# Mutating a nanobody against the Lj965 prophage protein

A phenylalanine on a helix marked this site on the Lj965 prophage protein. Around it lay hydrophobic strand residues and a loop bearing an aspartate. The binder was a 113-residue nanobody.

Target sequence: MLTQTEADALIAMRKHFRSSHNISLLPGVDETYELIGTDHREGFFLDLWRGTIRLSKYKLQTRGRMIIVLVRLDINGAPHTNPDGQKLDGTHIHIYREGFEDKWAFPVDPAVFRNIDNVGTTFEDFCLFCHIEEIPPYQEVLL

Starting nanobody: QVQLVESGGGLVQPGRSLRLSCAASGYNISGTLMAWYRQAPGKQRELVASIYNDDRIHYADSVKGRFTISRDNGKNTVYLQMNSLKPEDTAVYYCNVPNGLYWGQGTQVTVSS

Structure prediction before any mutation:
């Protein structure tokens, strides 16, 4: 359980990959990558999932403190209903809220996510949003 | 506690300009997404403009070329310069931060002859 001040600080903290191994964004990916905060005290995880049937369906997620979802981007997933009853379609972004965990979601903003039809571009934009720097090479194409 | 305080709204004639400000406290706006939304009577709240770092800005089609979003990280403040105002710009304007739970109280903009 995080206070909102703690959660906001963890989201804003600059993060690097612990390993420089290539990142997979291929259809069917279900991978977790370890991150380290630049303070060398906080550990994070980057979770990547991409559908096999609907290739435009994918999920990108940053966790802190081992298990706490800080930010989750859902693209072409299931619709979501916020705690106040607001309905969002299958494309939305969850951001940690004290007392609500990852249950609050918001529309995906085009200033942050330039082209959600391209998983590579969206991955880069998600990393920027979560302050994940020095991204290793990644593969998104079977073509 | 995060607080967002909008100011600068008012009643103006068509073709005139207004500058809205959103002062944030308890939250550092540097390097984050900040947005202006508006809600006209009988309509859903809609995104007007957003700024993510000074390089990435989005405008609704209805305001492109007339409105300019900017921020001053030193003052922890976001601005919306609204030029060539039209009656259809009449709405309550809200400042917003990424988690959507941090909204200002809104500032009324009324464009009427």
């Amino acid at each position: 359980m995080l206070t909102q001040t703690e959660a906001d600080a963890l989201i804003a903290m600059r993060k690097h990959f612990r390993s420089s191994h290539n990142i997979s964004l291929l259809p069917g990916v279900d991978e977790t990558y370890e991150l380290i905060g630049t303070d060398h005290r906080e550990g994070f995880f980057l979770d990547l999932w991409r559908g096999t049937i609907r290739l435009s369906k994918y999920k990108l997620q940053t966790r802190g403190r081992m298990i706490i979802v800080l930010v989750r981007l859902d693209i072409n997933g299931a619709p979501h209903t916020n705690p106040d009853g607001q309905k969002l379609d299958g494309t939305h972004i969850h951001i940690y809220r004290e007392g609500f965990e990852d249950k609050w979601a918001f529309p995906v903003d085009p200033a942050v996510f330039r082209n959600i039809d391209n998983v590579g571009t969206t991955f880069e934009d998600f990393c920027l949003f979560c302050h994940i720097e020095e991204i290793p090479p990644y593969q998104e194409v079977l073509l | 506690q995060v607080q967002l305080v909008e100011s600068g709204g008012g009643l103006v004639q068509p073709g005139r300009s207004l500058r809205l400000s959103c002062a944030a406290s308890g939250y550092n706006i540097s390097g984050t997404l900040m947005a202006w939304y508006r809600q006209a009577p009988g309509k859903q709240r809609e995104l007007v403009a957003s700024i993510y770092n000074d390089d990435r800005i989005h405008y609704a089609d209805s305001v492109k070329g007339r409105f300019t979003i900017s921020r001053d990280n030193g003052k922890n403040t976001v601005y919306l310069q609204m030029n060539s105002l039209k009656p259809e710009d009449t709405a309550v304007y809200y400042c917003n931060v990424p988690n959507g739970l941090y909204w200002g109280q809104g500032t009324q903009v009324t464009v009427s002859s």

Nothing was measured: all structures and outcomes were computed. Numbering runs sequentially along each chain. Mutated residues belong to the binder, and the residues they touch belong to the target. Each variant was built on and compared with the current lead, initially the starting nanobody.

## Isoleucine, phenylalanine and asparagine in place of Leu33, Tyr52 and His58

Leu33, in the binding loop CDR1, lay against target Asp109 and Val112. In CDR2, Tyr52 touched Ala111, Val112, Leu128 and Phe129, while His58 met Pro110 and Ala111. Predicted target engagement fell sharply with these mutations. No reliable pose emerged, and no single change could be blamed.

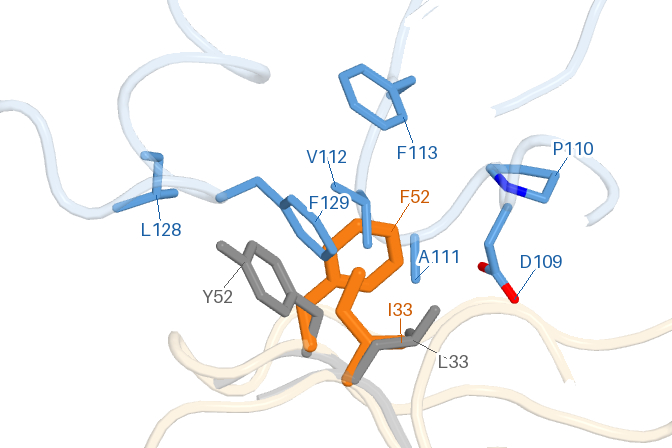
Phe52 and Ile33 (orange) overlaid on the earlier pose, with old side chains in gray and target residues, including Asp109 and Phe129, in blue. Only one of the repeated predictions is pictured each time, with dashes for its possible hydrogen bonds; only those that persist from model to model count as bonds in the text.

## Phenylalanine in place of Tyr52

This mutation removed only the hydroxyl that hydrogen-bonded to the backbone of target Leu128 and Phe129. As a result, modelled affinity decreased steeply. The binder's placement became uncertain, suggesting that the starting interface depended on those bonds.

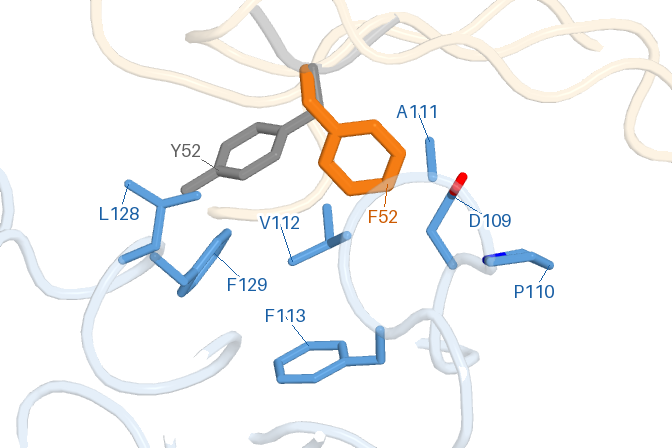
Phe52 overlaid on the earlier pose, near target Leu128 and Phe129.

## Phenylalanine in place of Tyr52 and Asn99, asparagine in place of His58

Two earlier CDR2 mutations were joined by one at Asn99, which touched target Ile95 and Phe106 from CDR3. The combination severely compromised predicted affinity, leaving no dependable contacts to interpret.

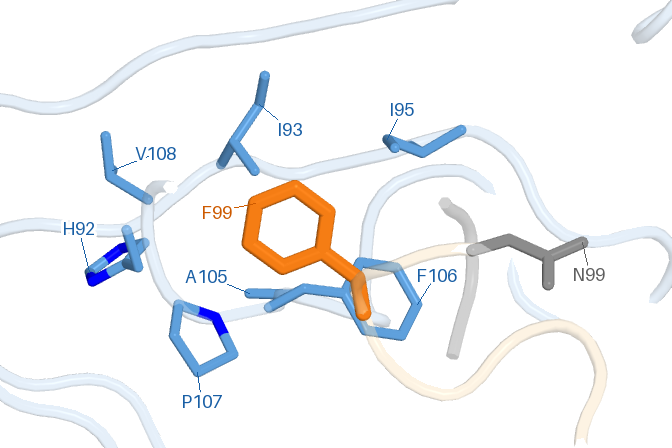
Phe99 overlaid on the earlier pose, near target Ile95 and Phe106.

## Isoleucine in place of Leu33, phenylalanine in place of Tyr52 and Asn99

This set altered residues touching target Asp109, Phe129 and Ile95, respectively. Under it, computed affinity went far down. Without a credible pose, the contribution of each mutation remained unclear.

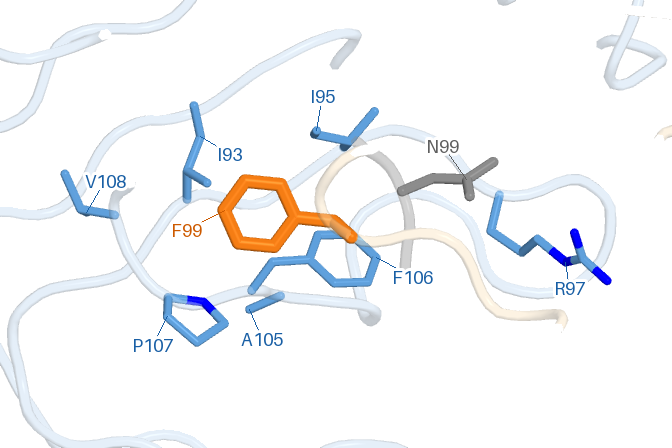
Phe99 overlaid on the earlier pose, near target Ile93, Ile95 and Phe106.

## Glutamate in place of Tyr52

A carboxylate replaced the ring resting on target Val112, Leu128 and Phe129. The swap left a much weaker predicted binder with no settled pose. Burying charge among hydrophobic side chains was probably costly.

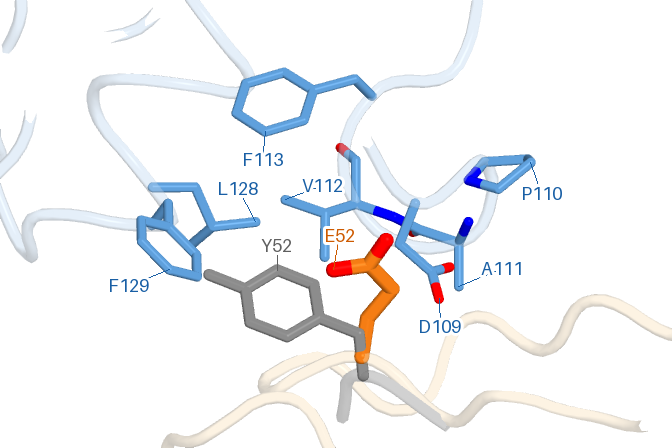
Glu52 overlaid on the earlier pose, near target Val112 and Phe129.

## Phenylalanine in place of Arg56

Arg56, in CDR2, formed a salt bridge with target Asp125, hydrogen-bonded to the Val112 backbone, and touched Ala111 and the like-charged Arg114. With phenylalanine there, expected binding was greatly reduced. The pose became doubtful, plausibly because the ring could supply neither polar interaction.

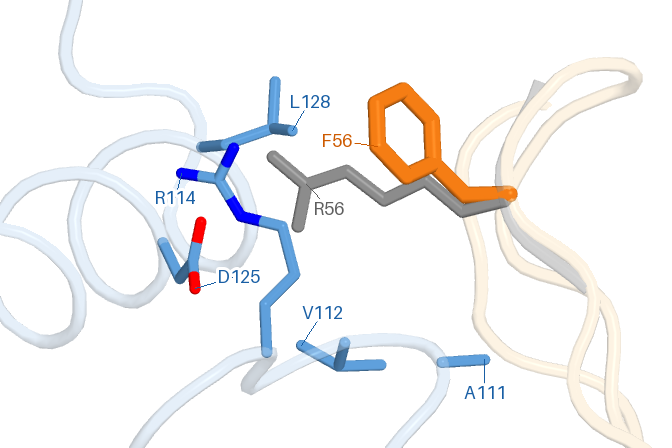
Phe56 overlaid on the earlier pose, near target Arg114 and Asp125.

## Aspartate in place of Tyr102

Tyr102, in CDR3, only grazed target Gln4 and Asp8. Predicted engagement was far below the current lead's. No clear pose remained, so repulsion from Asp8 was only a possible explanation.

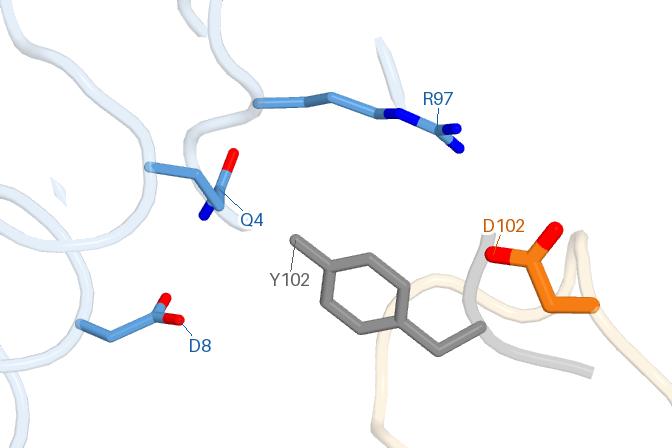
Aspartate in place of Tyr102, with target Gln4, Asp8 and Arg97.

## Aspartate in place of Gly31

Gly31, in CDR1, brushed target His131. Modelled affinity decreased greatly as a result of the mutation, and the placement was unreliable. So faint a contact did not explain the loss, though the loop may have needed glycine's flexibility.

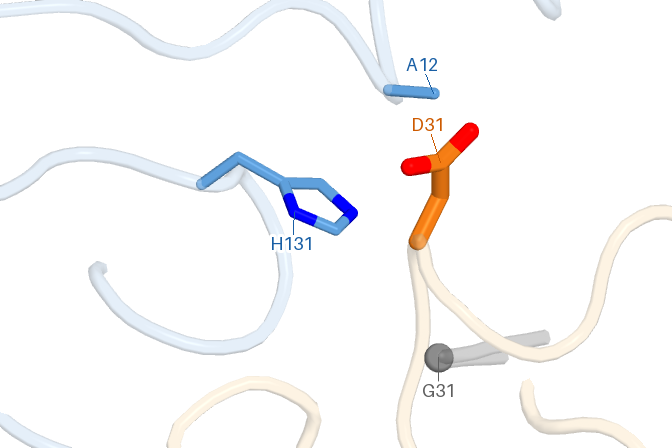
Aspartate in place of Gly31, with target Ala12 and His131.

## Tryptophan in place of Arg56

A bulky, neutral ring replaced the partner of target Asp125. The mutation badly compromised predicted affinity and gave no trustworthy pose, again pointing to a need for the salt bridge.

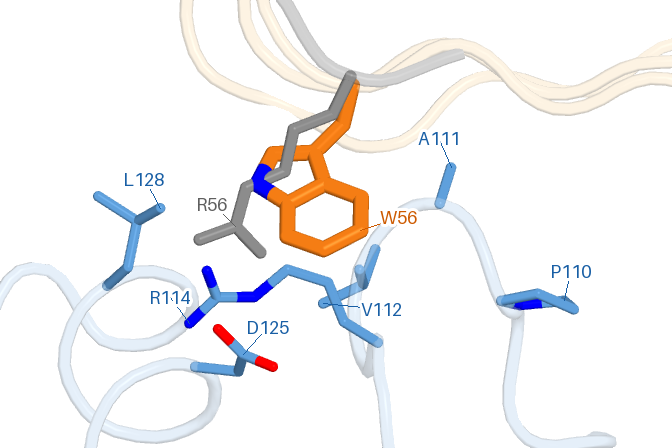
Trp56 overlaid on the earlier pose, near target Arg114 and Asp125.

## Phenylalanine in place of Leu101

Leu101, in CDR3, leaned on target Trp104. With phenylalanine, computed affinity went down sharply. The binder could not be placed reliably, perhaps because the larger ring crowded this spot.

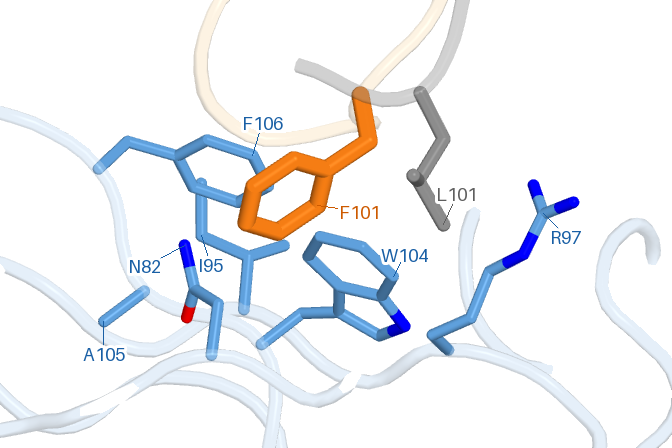
Phe101 overlaid on the earlier pose, near target Arg97 and Trp104.

## Valine in place of Pro98

Pro98, in CDR3, scarcely reached target Phe106. Swapping in valine left a far weaker predicted binder with an uncertain pose. Proline restricts the backbone, so its role may have been to shape the loop.

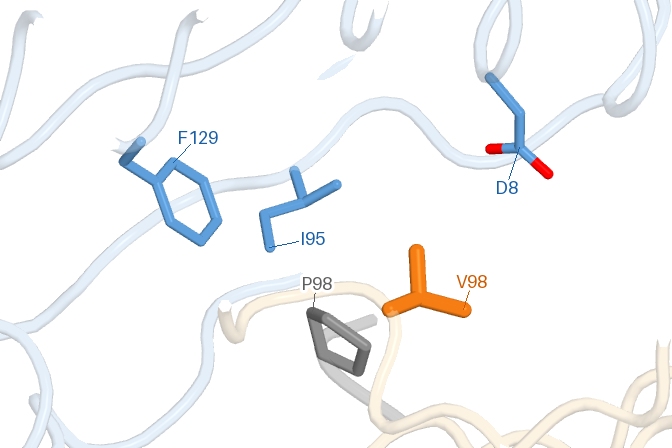
Valine in place of Pro98, with target Asp8, Ile95 and Phe129.

## Phenylalanine in place of Tyr52 and Asn99, glycine in place of Leu101

In the still unchanged lead, Tyr52 bonded to the target helix, Asn99 touched Ile95 and Phe106, and Leu101 met Trp104. With all three mutations applied, predicted binding was enhanced, and this variant became the current lead.

Phe52 kept the old packing without the hydrogen bonds. Phe99 reached a wider hydrophobic patch of target Ile93, Ile95, Phe106 and Phe129, while Gly101 only skimmed Arg97 and Phe106. Both phenylalanines had appeared together in poorer variants, so glycine may have made room for them. Those variants carried other mutations, however, which left this unproven.

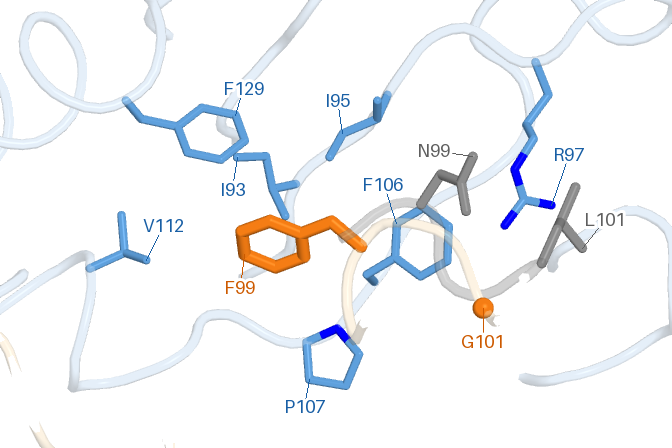
Phe99 and Gly101 in place of asparagine and leucine, with target Ile93, Ile95, Arg97 and Phe106.

## Isoleucine in place of Leu33

Leu33 still rested on target Asp109 and Val112. With isoleucine, modelled engagement was reduced relative to the current lead, which was kept.

The pose shifted, and Ile33 touched Val112 and Phe129. Binder Ser50 traded its hydrogen bond with Asp109 for one to the Ala111 backbone, binder Tyr37 bonded to Asp109, and binder Leu47 met Ala111. Meanwhile, binder Phe52 lost Phe129, and Arg56 lost its bond to Val112. Branching nearer the backbone probably nudged the interface into a poorer fit.

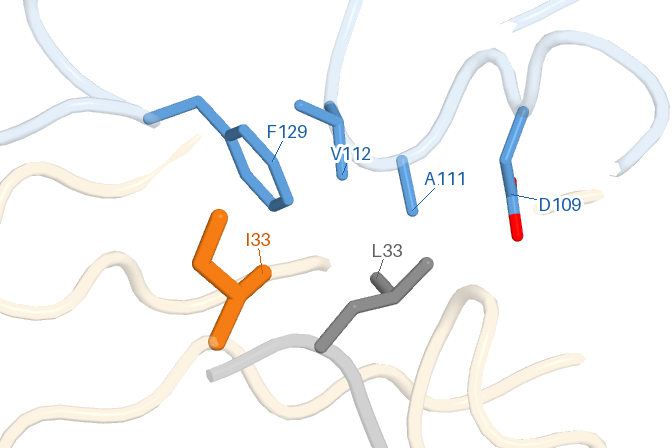
Isoleucine in place of Leu33, with target Asp109, Val112 and Phe129.

## Glycine in place of Arg56

This mutation deleted the side chain linking the binder to target Asp125 and Val112. Predicted affinity decreased drastically as a result, with no convincing pose. Any relief from repulsion by target Arg114 apparently failed to repay the lost bonds.

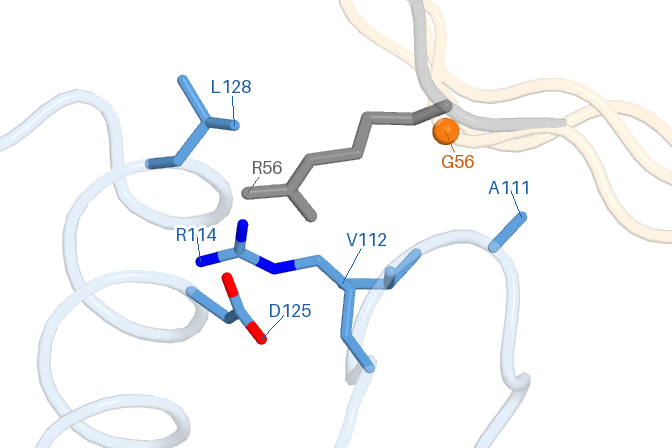
Gly56 overlaid on the earlier pose, near target Val112 and Asp125.

## Aspartate, serine and asparagine in place of Ser50, Arg56 and Gly100

Ser50, in CDR2, hydrogen-bonded to target Asp109, Arg56 paired with Asp125, and the Gly100 backbone, in CDR3, bonded to Arg97. These mutations heavily compromised expected affinity, and the pose was unresolved. Losing arginine may have sufficed, although an acid facing Asp109 could also have hurt.

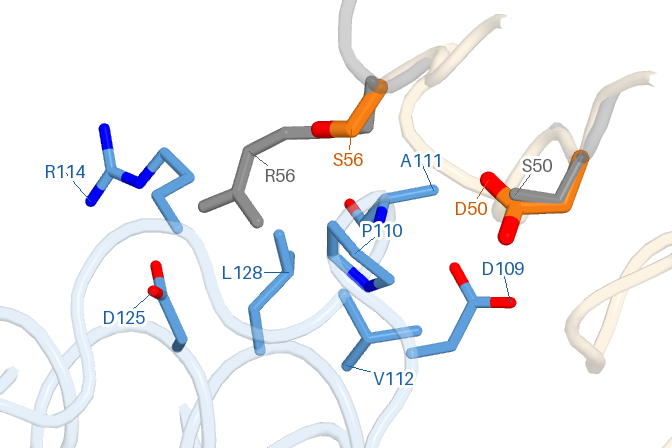
Ser56 and Asp50 overlaid on the earlier pose, near target Asp125 and Asp109.

## Asparagine in place of Phe99

This reversion removed the ring touching target Ile93, Ile95, Phe106 and Phe129. Under it, computed affinity went far down. No firm pose survived, suggesting that the current lead relied on that hydrophobic packing.

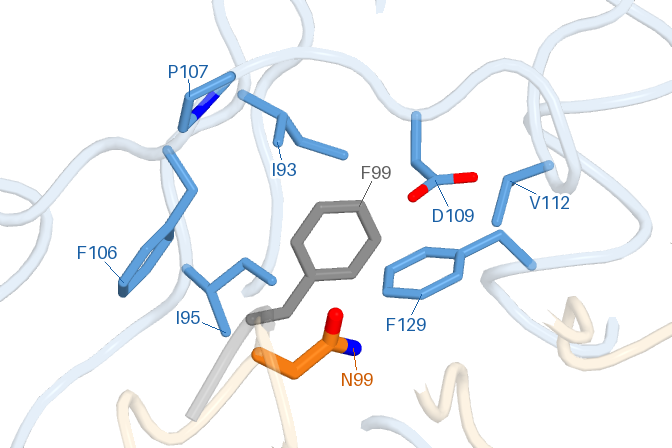
Asn99 overlaid on the earlier pose, near target Ile93, Ile95 and Phe129.

## Tyrosine in place of Phe52

The hydroxyl returned to the ring lying against target Ala111, Val112, Leu128 and Phe129. The swap left a much weaker predicted binder, without a dependable pose. The starting design had shown the opposite preference. The contacts did not explain this reversal, although the altered CDR3 may have left less room around Phe129.

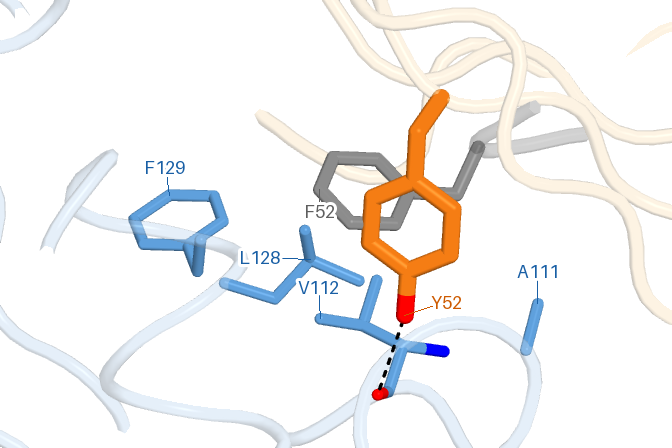
Tyrosine in place of Phe52, with target Leu128 and Phe129.

## Tyrosine in place of Phe99

This mutation added a hydroxyl to the ring among target Ile93, Ile95, Phe106 and Phe129. With it applied, predicted binding was enhanced, and the variant became the current lead. Tyr99 kept that packing and hydrogen-bonded to the backbone of target Pro107 and Asp109, probably fastening the ring to the neighboring loop.

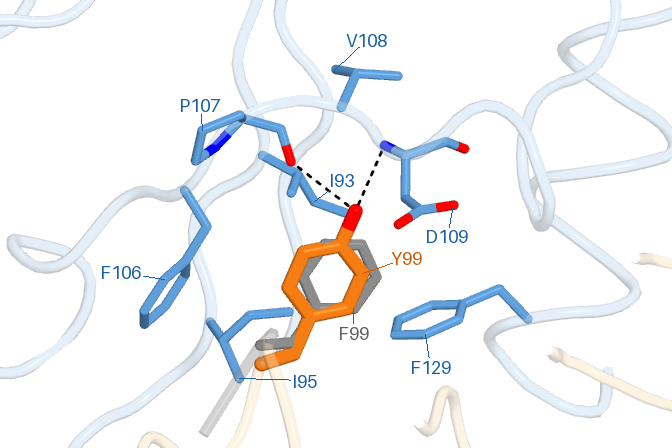
Tyrosine in place of Phe99, with target Phe106, Pro107 and Asp109.

## What the predictions favored

The best design carried phenylalanine in place of Tyr52, tyrosine in place of Asn99 and glycine in place of Leu101. Its interface was confidently modelled, and its predicted binding was far better than the starting nanobody's.

Final sequence: QVQLVESGGGLVQPGRSLRLSCAASGYNISGTLMAWYRQAPGKQRELVASIFNDDRIHYADSVKGRFTISRDNGKNTVYLQMNSLKPEDTAVYYCNVPYGGYWGQGTQVTVSS

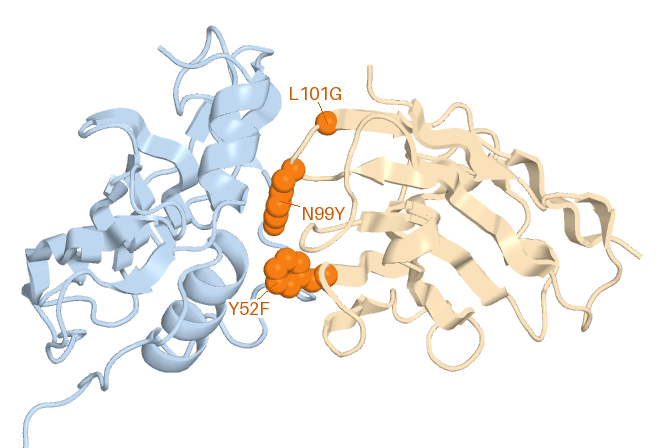
The whole final complex, with the target pale blue, the binder pale orange and the changed side chains as orange spheres.

The predictions favored two binder rings against target Phe129: phenylalanine at 52, and tyrosine at 99, which covered the hydrophobic strands while bonding to the loop backbone. Phenylalanine at 52 was preferred only alongside the altered CDR3, whose Gly101 was never tested alone. Position 56 called for arginine to reach target Asp125. Binder Leu33, Ser50 and His58 held the target loop from Asp109 to Val112 through packing and a hydrogen bond.

The predictions argued against replacing Arg56, putting acids at 31, 52 or 102, using isoleucine at 33 or valine at 98, and enlarging position 101 to phenylalanine.